The target is MANKPIAIYLNDHLAGSVTALQILDSLLKRQTGTTLERALAELRSEIADDRRELEILMARLHIPESSTRKTAAWFSEKLYELKAQVDDPSGQLFLLEALDTLSIGIEGKALLWKALDAAAKSVHALQGMEYDYLIQRAAAQRNLVEKMRLRAARSALANGT

The starting design is EVQLVESGGGVVQPGGSLRLSCVASRIIDSLGTMAWYRQTPGNQRDWLATILSSDSKYYADSVKGRFTVSRDNAKNTVYLQMNSLRPEDTALYYCRDKSHDYWGQGTLVTVSS

The target is a DUF892 family protein from Geobacteraceae, and the binder is a nanobody, a single antibody domain of 113 residues. Residues are numbered sequentially along each chain. The complexes described here are computed models, and whether each change strengthens or weakens binding is likewise a computational prediction that no measurement has confirmed.

In its modelled pose, the starting design rests on target helices and an adjoining loop. The target surface there is rich in acid, with Glu42, Glu46, Glu53, Glu130 and Asp132, but it also offers Tyr133, Gln136, Arg137 and Ala140.

The second binding loop (CDR2) covers the helices. Binder Thr50 touches target Tyr133, Leu52 lies against Glu46, and Ser54 meets Glu42. Tyr58 spans Tyr133, Gln136, Arg137 and Ala140, while the backbone of Tyr59 hydrogen-bonds to Gln136. The third loop (CDR3) supplies positive charge: Arg96 forms a salt bridge with Glu130, and Lys98 forms salt bridges with Glu53 and Glu130. Two framework residues complete the contact. Tyr37 hydrogen-bonds to Glu130, and Trp47 covers Glu130, Asp132 and Tyr133.

## Arg96His

The first variant carries one CDR3 mutation, Arg96His. Probably, it leaves the binder holding the target less tightly, so the starting design remains the working design. In that design, Arg96 pairs with target Glu130. The model does not place His96 reliably, so its new contacts are unknown. A likely reason for the loss is charge: histidine is shorter than arginine and mostly neutral at physiological pH, which makes it a weaker partner for an acid.

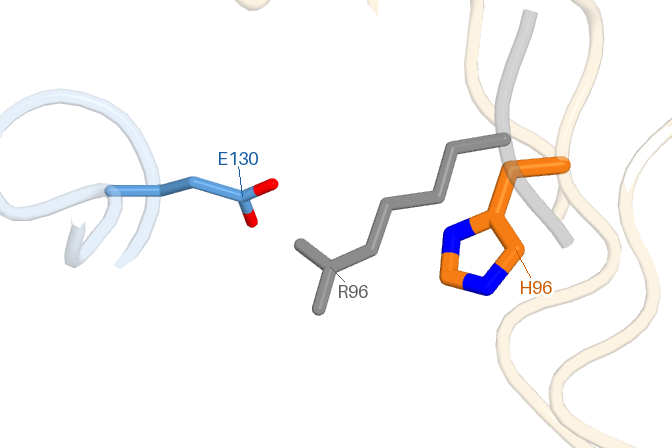
Close-up of Arg96His near target Glu130, with the old side chain in gray, the new one in orange and the target in blue. Dashes in these pictures mark polar contacts in a single prediction; a bond that most other predictions lack is treated as absent in the text.

## Thr50Ser, Ser54Ala, Tyr58Leu and Tyr59Ile

This variant changes four CDR2 residues together: Thr50Ser, Ser54Ala, Tyr58Leu and Tyr59Ile. So here's the deal with it: the prediction has it binding the target worse, and the working design stands. Before the change, Thr50 touches Tyr133, Ser54 meets Glu42, Tyr58 covers four target residues and the backbone of Tyr59 bonds to Gln136. None of the replacements has a dependable modelled position. Losing the broad aromatic ring at 58 may contribute, but the four mutations cannot be separated here.

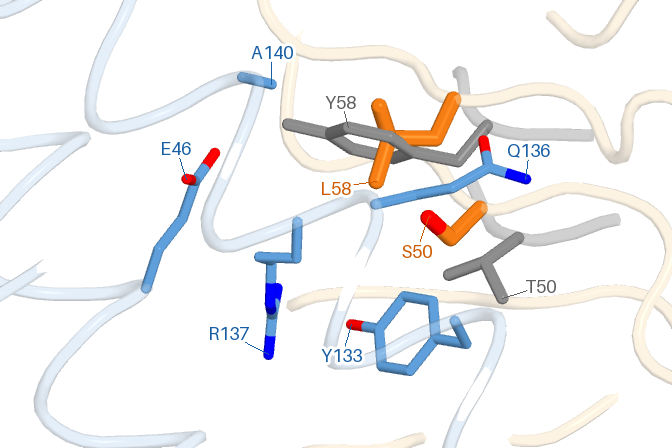
Close-up of Tyr58Leu and Thr50Ser, with target residues Glu46, Tyr133, Gln136, Arg137 and Ala140.

## Ser56Lys

Ser56Lys places a long, positively charged side chain in CDR2. Predicted binding affinity following the mutation turns out lower, and the working design is kept. Ser56 has no steady contact with the target to lose, and the position of Lys56 is uncertain. The contacts therefore do not explain the result. It does show that adding a positive charge near an acidic surface is not automatically favorable in these predictions.

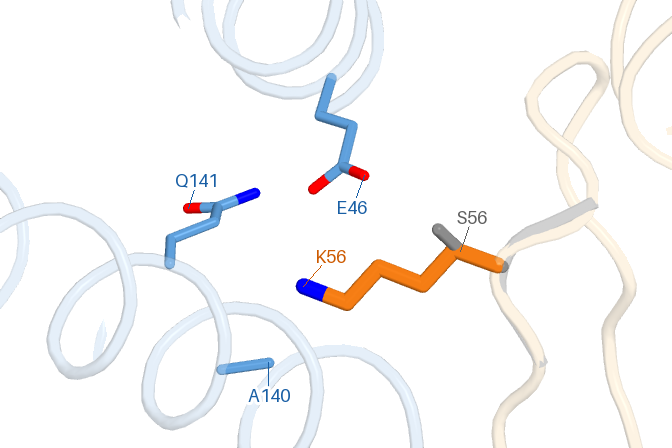
Close-up of Ser56Lys, the variant laid onto the earlier design's pose, with target residues Glu46, Ala140 and Gln141.

## Leu52Arg

Leu52Arg replaces a greasy CDR2 side chain with a charged one. With this mutation, the binder may well bind the target less avidly, according to the prediction, and it is not carried forward. Leu52 lies against target Glu46, so an arginine might be expected to find a partner there. The model gives no trustworthy placement for Arg52. One inference is that this spot favors a compact nonpolar side chain over a long charged one.

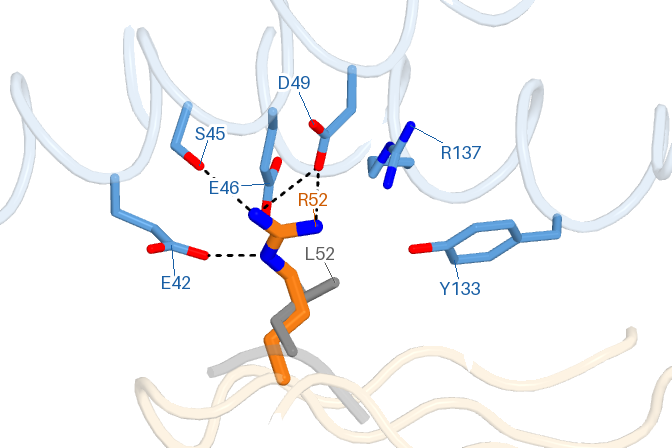
Close-up of Leu52Arg, with target residues Glu42, Ser45, Glu46, Asp49, Tyr133 and Arg137.

## Thr50Phe

Thr50Phe introduces a large aromatic ring at the CDR2 position facing target Tyr133. Probably, it leaves the binder holding the target much less tightly, and the working design is unchanged. An aromatic residue opposite a tyrosine can look attractive on paper, yet Phe50 has no reliable modelled pose. Since phenylalanine is far bulkier than threonine, the likeliest reason is that the space beside Tyr133 does not accommodate it.

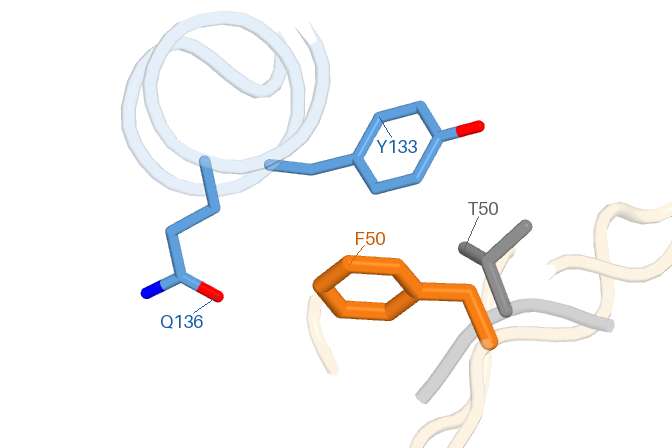
Close-up of Thr50Phe, with target residues Tyr133 and Gln136.

## Thr50Leu, Leu52Phe, Tyr58Phe and Ser99Pro

This variant combines three CDR2 mutations, Thr50Leu, Leu52Phe and Tyr58Phe, with Ser99Pro in CDR3. So here's the deal: it is predicted to bind the target far worse, and none of the four is adopted. The original residues at 50, 52 and 58 all touch the target, while Ser99 makes no steady contact. The new side chains cannot be placed with confidence. Added bulk at 52 is one possible cause, and the rigidity of proline is another, but the combination does not tell them apart.

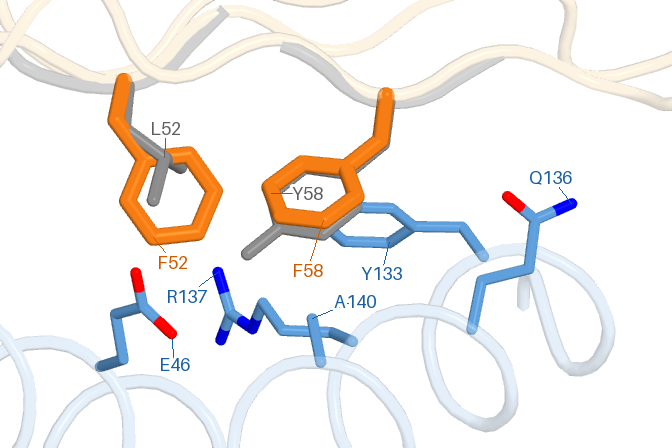
Close-up of Tyr58Phe and Leu52Phe, the variant laid onto the earlier design's pose, with target residues Glu46, Tyr133, Gln136, Arg137 and Ala140.

## Asp29Val, Gly32Leu, Asp55Gly and Ser99Thr

Here the mutations are Asp29Val and Gly32Leu in the first binding loop (CDR1), Asp55Gly in CDR2 and Ser99Thr in CDR3. Predicted binding affinity following them turns out lower, so the working design still stands. None of the four original residues has a steady contact with the target, and the replacements are not confidently placed. The interface offers no explanation, and the result cannot be assigned to any one mutation.

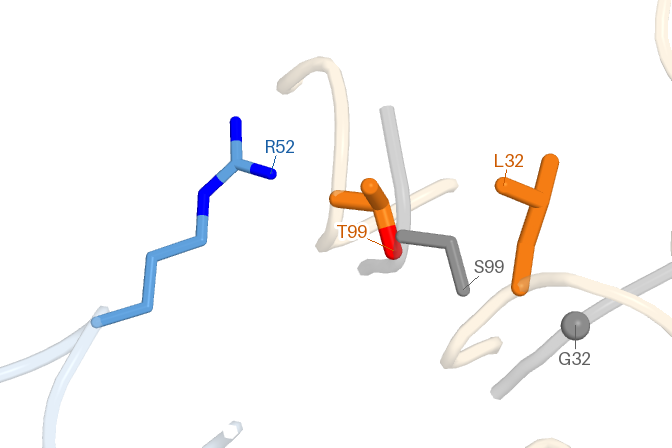
Close-up of Ser99Thr and Gly32Leu, with target residue Arg52.

## Tyr58Phe

Tyr58Phe, now tested alone, removes a single hydroxyl group from the CDR2 ring. With this mutation, the binder may well bind the target more avidly, by prediction, and it becomes part of the working design. Phe58 keeps all four of the tyrosine's contacts: Tyr133, Gln136, Arg137 and Ala140. A plausible reading is that the ring does the useful work here, and that the polar hydroxyl costs more to bury than it returns.

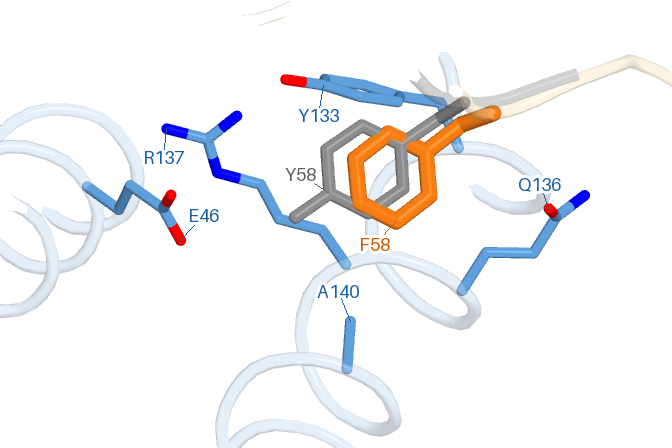
Close-up of Tyr58Phe, with target residues Glu46, Tyr133, Gln136, Arg137 and Ala140.

## Arg96Leu

Arg96Leu returns to the CDR3 arginine and swaps it for a nonpolar residue. Probably, it leaves the binder holding the target less tightly, so the working design keeps Arg96. This time the new side chain is placed, and it has no steady contact with the target. The salt bridge to Glu130 is gone, and binder Trp47 also loses its contact with Glu130. The simplest inference is that an uncharged side chain cannot replace arginine's attraction to this acid.

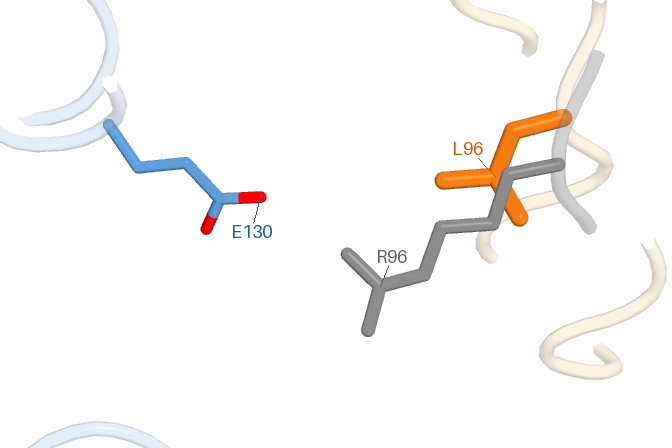
Close-up of Arg96Leu near target Glu130.

## Thr50Lys, Leu52Phe and Tyr59Arg

This variant makes three CDR2 mutations: Thr50Lys, Leu52Phe and Tyr59Arg. So here's the deal with it: the prediction is for much worse binding, and the working design does not change. The originals touch Tyr133 and Glu46 and supply a backbone hydrogen bond to Gln136. All three replacements are poorly resolved in the model. Two new positive charges and a larger ring arrive together, so the damage cannot be traced to one of them.

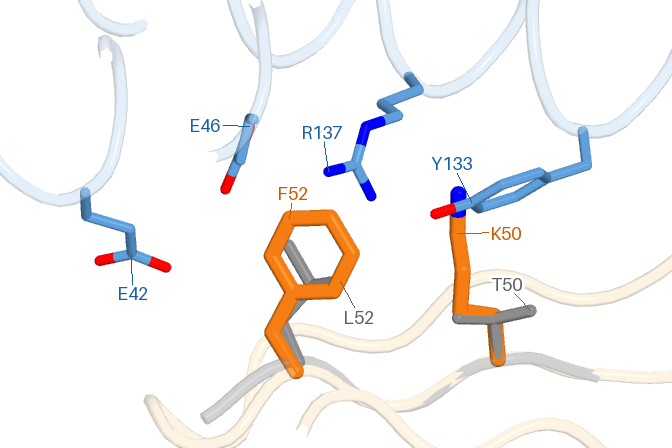
Close-up of Leu52Phe and Thr50Lys, the variant laid onto the earlier design's pose, with target residues Glu42, Glu46, Tyr133 and Arg137.

## Asp29Phe, Leu52Glu, Ser54Thr and Phe58Tyr

The mutations here are Asp29Phe in CDR1 and Leu52Glu, Ser54Thr and Phe58Tyr in CDR2, the last restoring the original tyrosine. Predicted binding affinity turns out much lower, and all four are dropped. In the working design, Leu52 lies against Glu46, Ser54 hydrogen-bonds to Glu42 and Phe58 covers its four residues. The variant's own contacts are unclear. Glu52 would bring negative charge towards the acidic Glu46, a likely source of repulsion, though its share of the loss is not isolated.

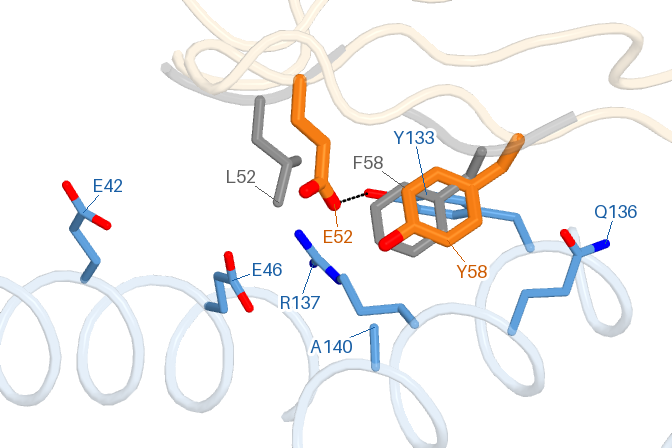
Close-up of Phe58Tyr and Leu52Glu, with target residues Glu42, Glu46, Tyr133, Gln136, Arg137 and Ala140.

## Lys98Arg

Lys98Arg exchanges one positively charged CDR3 residue for another. With this mutation, the binder may well bind the target more avidly, by prediction, and Arg98 joins Phe58 in the working design. Both salt bridges, to Glu53 and Glu130, are preserved. Arg98 also gains a contact with target Tyr133. The likely advantage is arginine's larger, flat charged group, which can serve the acids and still touch a neighboring ring.

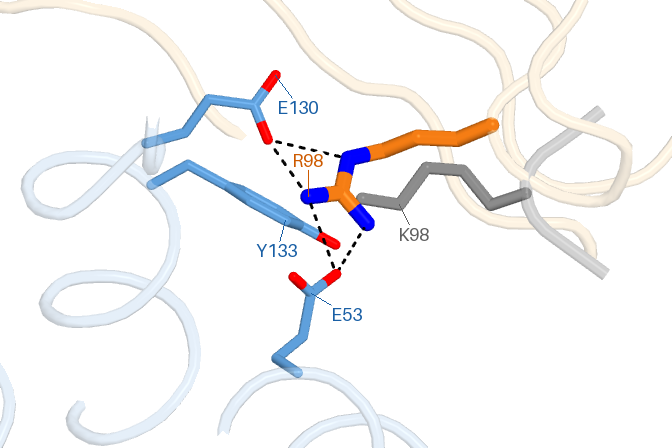
Close-up of Lys98Arg, with target residues Glu53, Glu130 and Tyr133.

## Leu52Phe, Ser54Lys, Phe58Leu and Arg98Thr

This variant changes Leu52Phe, Ser54Lys and Phe58Leu in CDR2 and Arg98Thr in CDR3. Probably, the set leaves the binder holding the target much less tightly, and the working design is retained. All four original residues contact the target, and none of the new ones is placed dependably. Threonine cannot carry the charge with which Arg98 pairs to Glu53 and Glu130, which may account for part of the loss. The other three mutations could matter too.

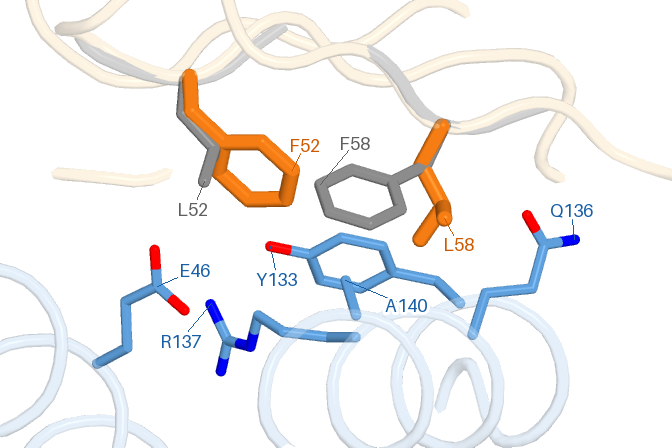
Close-up of Phe58Leu and Leu52Phe, the variant laid onto the earlier design's pose, with target residues Glu46, Tyr133, Gln136, Arg137 and Ala140.

## Thr50Ile, Asp55Gly, Ser99Thr and His100Asn

Here Thr50Ile and Asp55Gly in CDR2 are joined by Ser99Thr and His100Asn in CDR3. So here's the deal: the variant is predicted to bind the target better, and all four mutations enter the working design. Ile50 keeps the contact with Tyr133, and may improve it by offering a more nonpolar surface than threonine. The other three positions have no steady target contact before or after. The gain belongs to the set, as no single mutation is isolated.

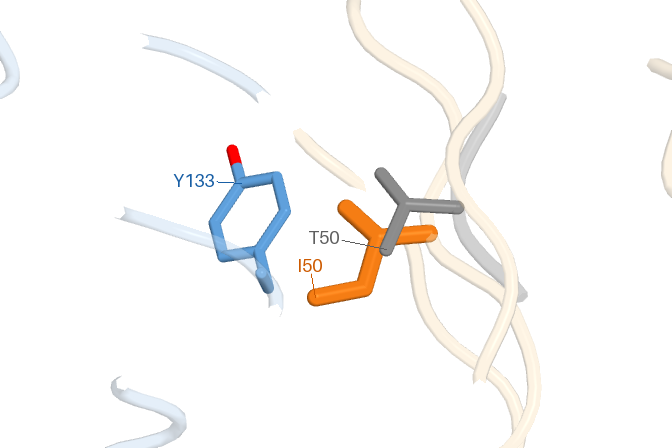
Close-up of Thr50Ile beside target Tyr133.

## Ile50Leu, Ser56Ala and Arg96Gly

This variant combines Ile50Leu and Ser56Ala in CDR2 with Arg96Gly in CDR3. Predicted binding affinity turns out much lower, and the working design keeps its residues. Ile50 touches Tyr133, Ser56 only grazes Glu46, and Arg96 holds its salt bridge with Glu130. The replacements have no reliable pose. Glycine has no side chain with which to pair to Glu130, so Arg96Gly is a reasonable suspect, but the other two changes are not cleared.

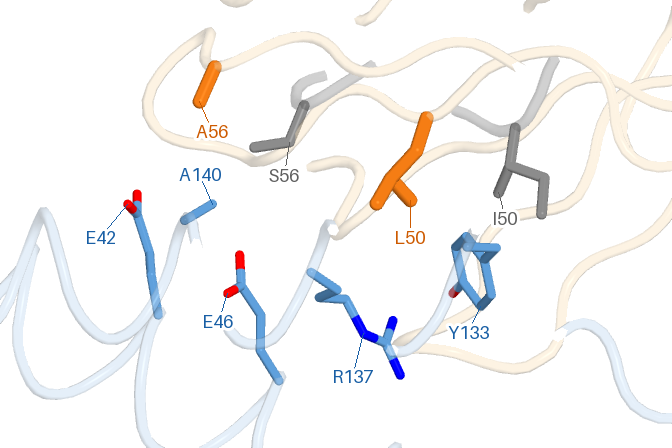
Close-up of Ile50Leu and Ser56Ala, with target residues Glu42, Glu46, Tyr133, Arg137 and Ala140.

## Asp29Val, Gly32Val and Ser53Pro

The mutations are Asp29Val and Gly32Val in CDR1 and Ser53Pro in CDR2. With them, the binder may well bind the target more avidly, by prediction, and all three are carried forward. None of these positions makes a steady target contact in either version, so direct contacts do not explain the gain. An indirect effect on loop shape is possible, but it is not demonstrated, and credit stays with the group.

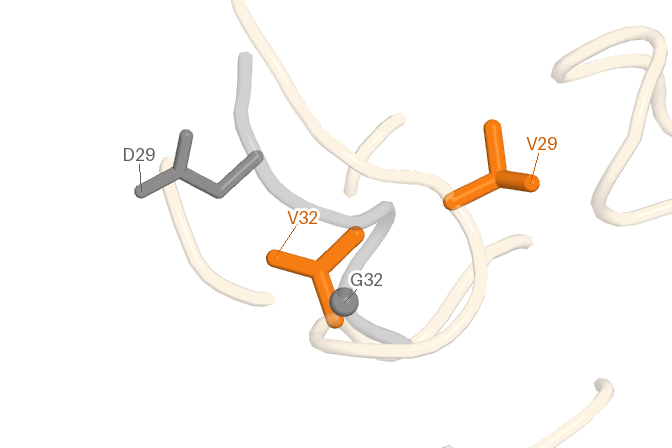
Close-up of Asp29Val and Gly32Val, the old binder laid onto the new pose, with no target residue near enough to be drawn.

## Tyr59Met

Tyr59Met alters the CDR2 residue whose backbone bonds to target Gln136. Probably, it leaves the binder holding the target less tightly, so Tyr59 stays. The hydrogen bond survives, as a backbone contact can when only the side chain changes. The listed contacts are therefore the same before and after, and they do not account for the predicted loss.

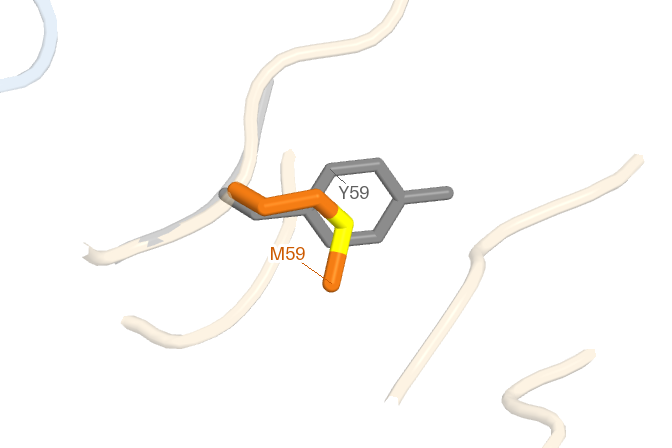
Close-up of Tyr59Met, with no target residue near enough to be drawn.

## Leu52Glu

Leu52Glu now appears alone in CDR2. So here's the deal with this variant: it is predicted to bind the target far worse, and Leu52 is retained. Leucine lies against target Glu46, whereas Glu52 has no confident placement. Repulsion between two negative charges is the likeliest reason, together with the loss of a nonpolar side chain.

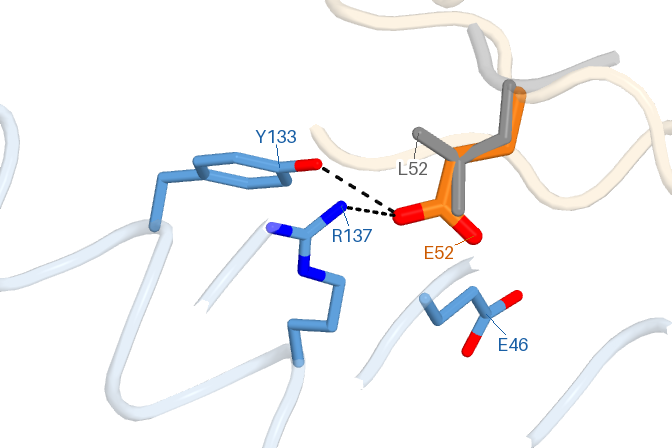
Close-up of Leu52Glu, with target residues Glu46, Tyr133 and Arg137.

## The final design

The overall best is the working design that emerges from the Asp29Val, Gly32Val and Ser53Pro variant. It is predicted to bind far better than the starting design, through an interface modelled with moderate confidence. It is EVQLVESGGGVVQPGGSLRLSCVASRIIVSLVTMAWYRQTPGNQRDWLAIILPSGSKFYADSVKGRFTVSRDNAKNTVYLQMNSLRPEDTALYYCRDRTNDYWGQGTLVTVSS

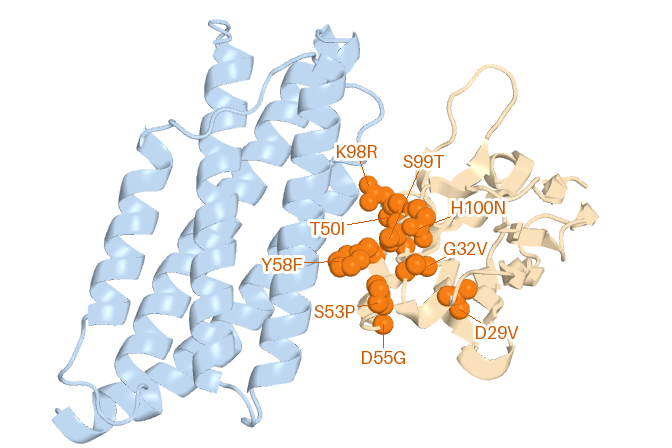
The whole final complex, with the target in pale blue, the binder in pale orange and the side chains that differ from the start shown as orange spheres.

## What this target wants from a binder

The predictions favor a positively charged CDR3 facing target Glu53 and Glu130. At binder position 96, arginine is preferred: histidine and leucine each lose alone, and glycine loses in a combination. At 98, arginine improves on lysine, keeping both salt bridges and adding contact with Tyr133.

CDR2 calls for fitted, largely nonpolar side chains. Position 58 favors phenylalanine over tyrosine. Position 52 favors leucine: arginine and glutamate each lose alone, and phenylalanine appears only in combinations that fail badly. At position 50, phenylalanine alone is strongly disfavored, while isoleucine belongs to a set that gains, so its own value remains unproven. Tyrosine is worth keeping at 59, even though the contacts do not show why methionine loses.

Away from direct contact, the valines at 29 and 32 with proline at 53 are favored as a group. Glycine at 55 and threonine at 99 occur in both a losing and a winning set, so their effect depends on their company or is small.

What to avoid is negative charge near Glu46, oversized rings at 50, and the assumption that any added positive charge will help. Lysine at 56 and arginine at 52 are both predicted to weaken binding, so on this acidic surface the placement of a charge matters as much as its sign.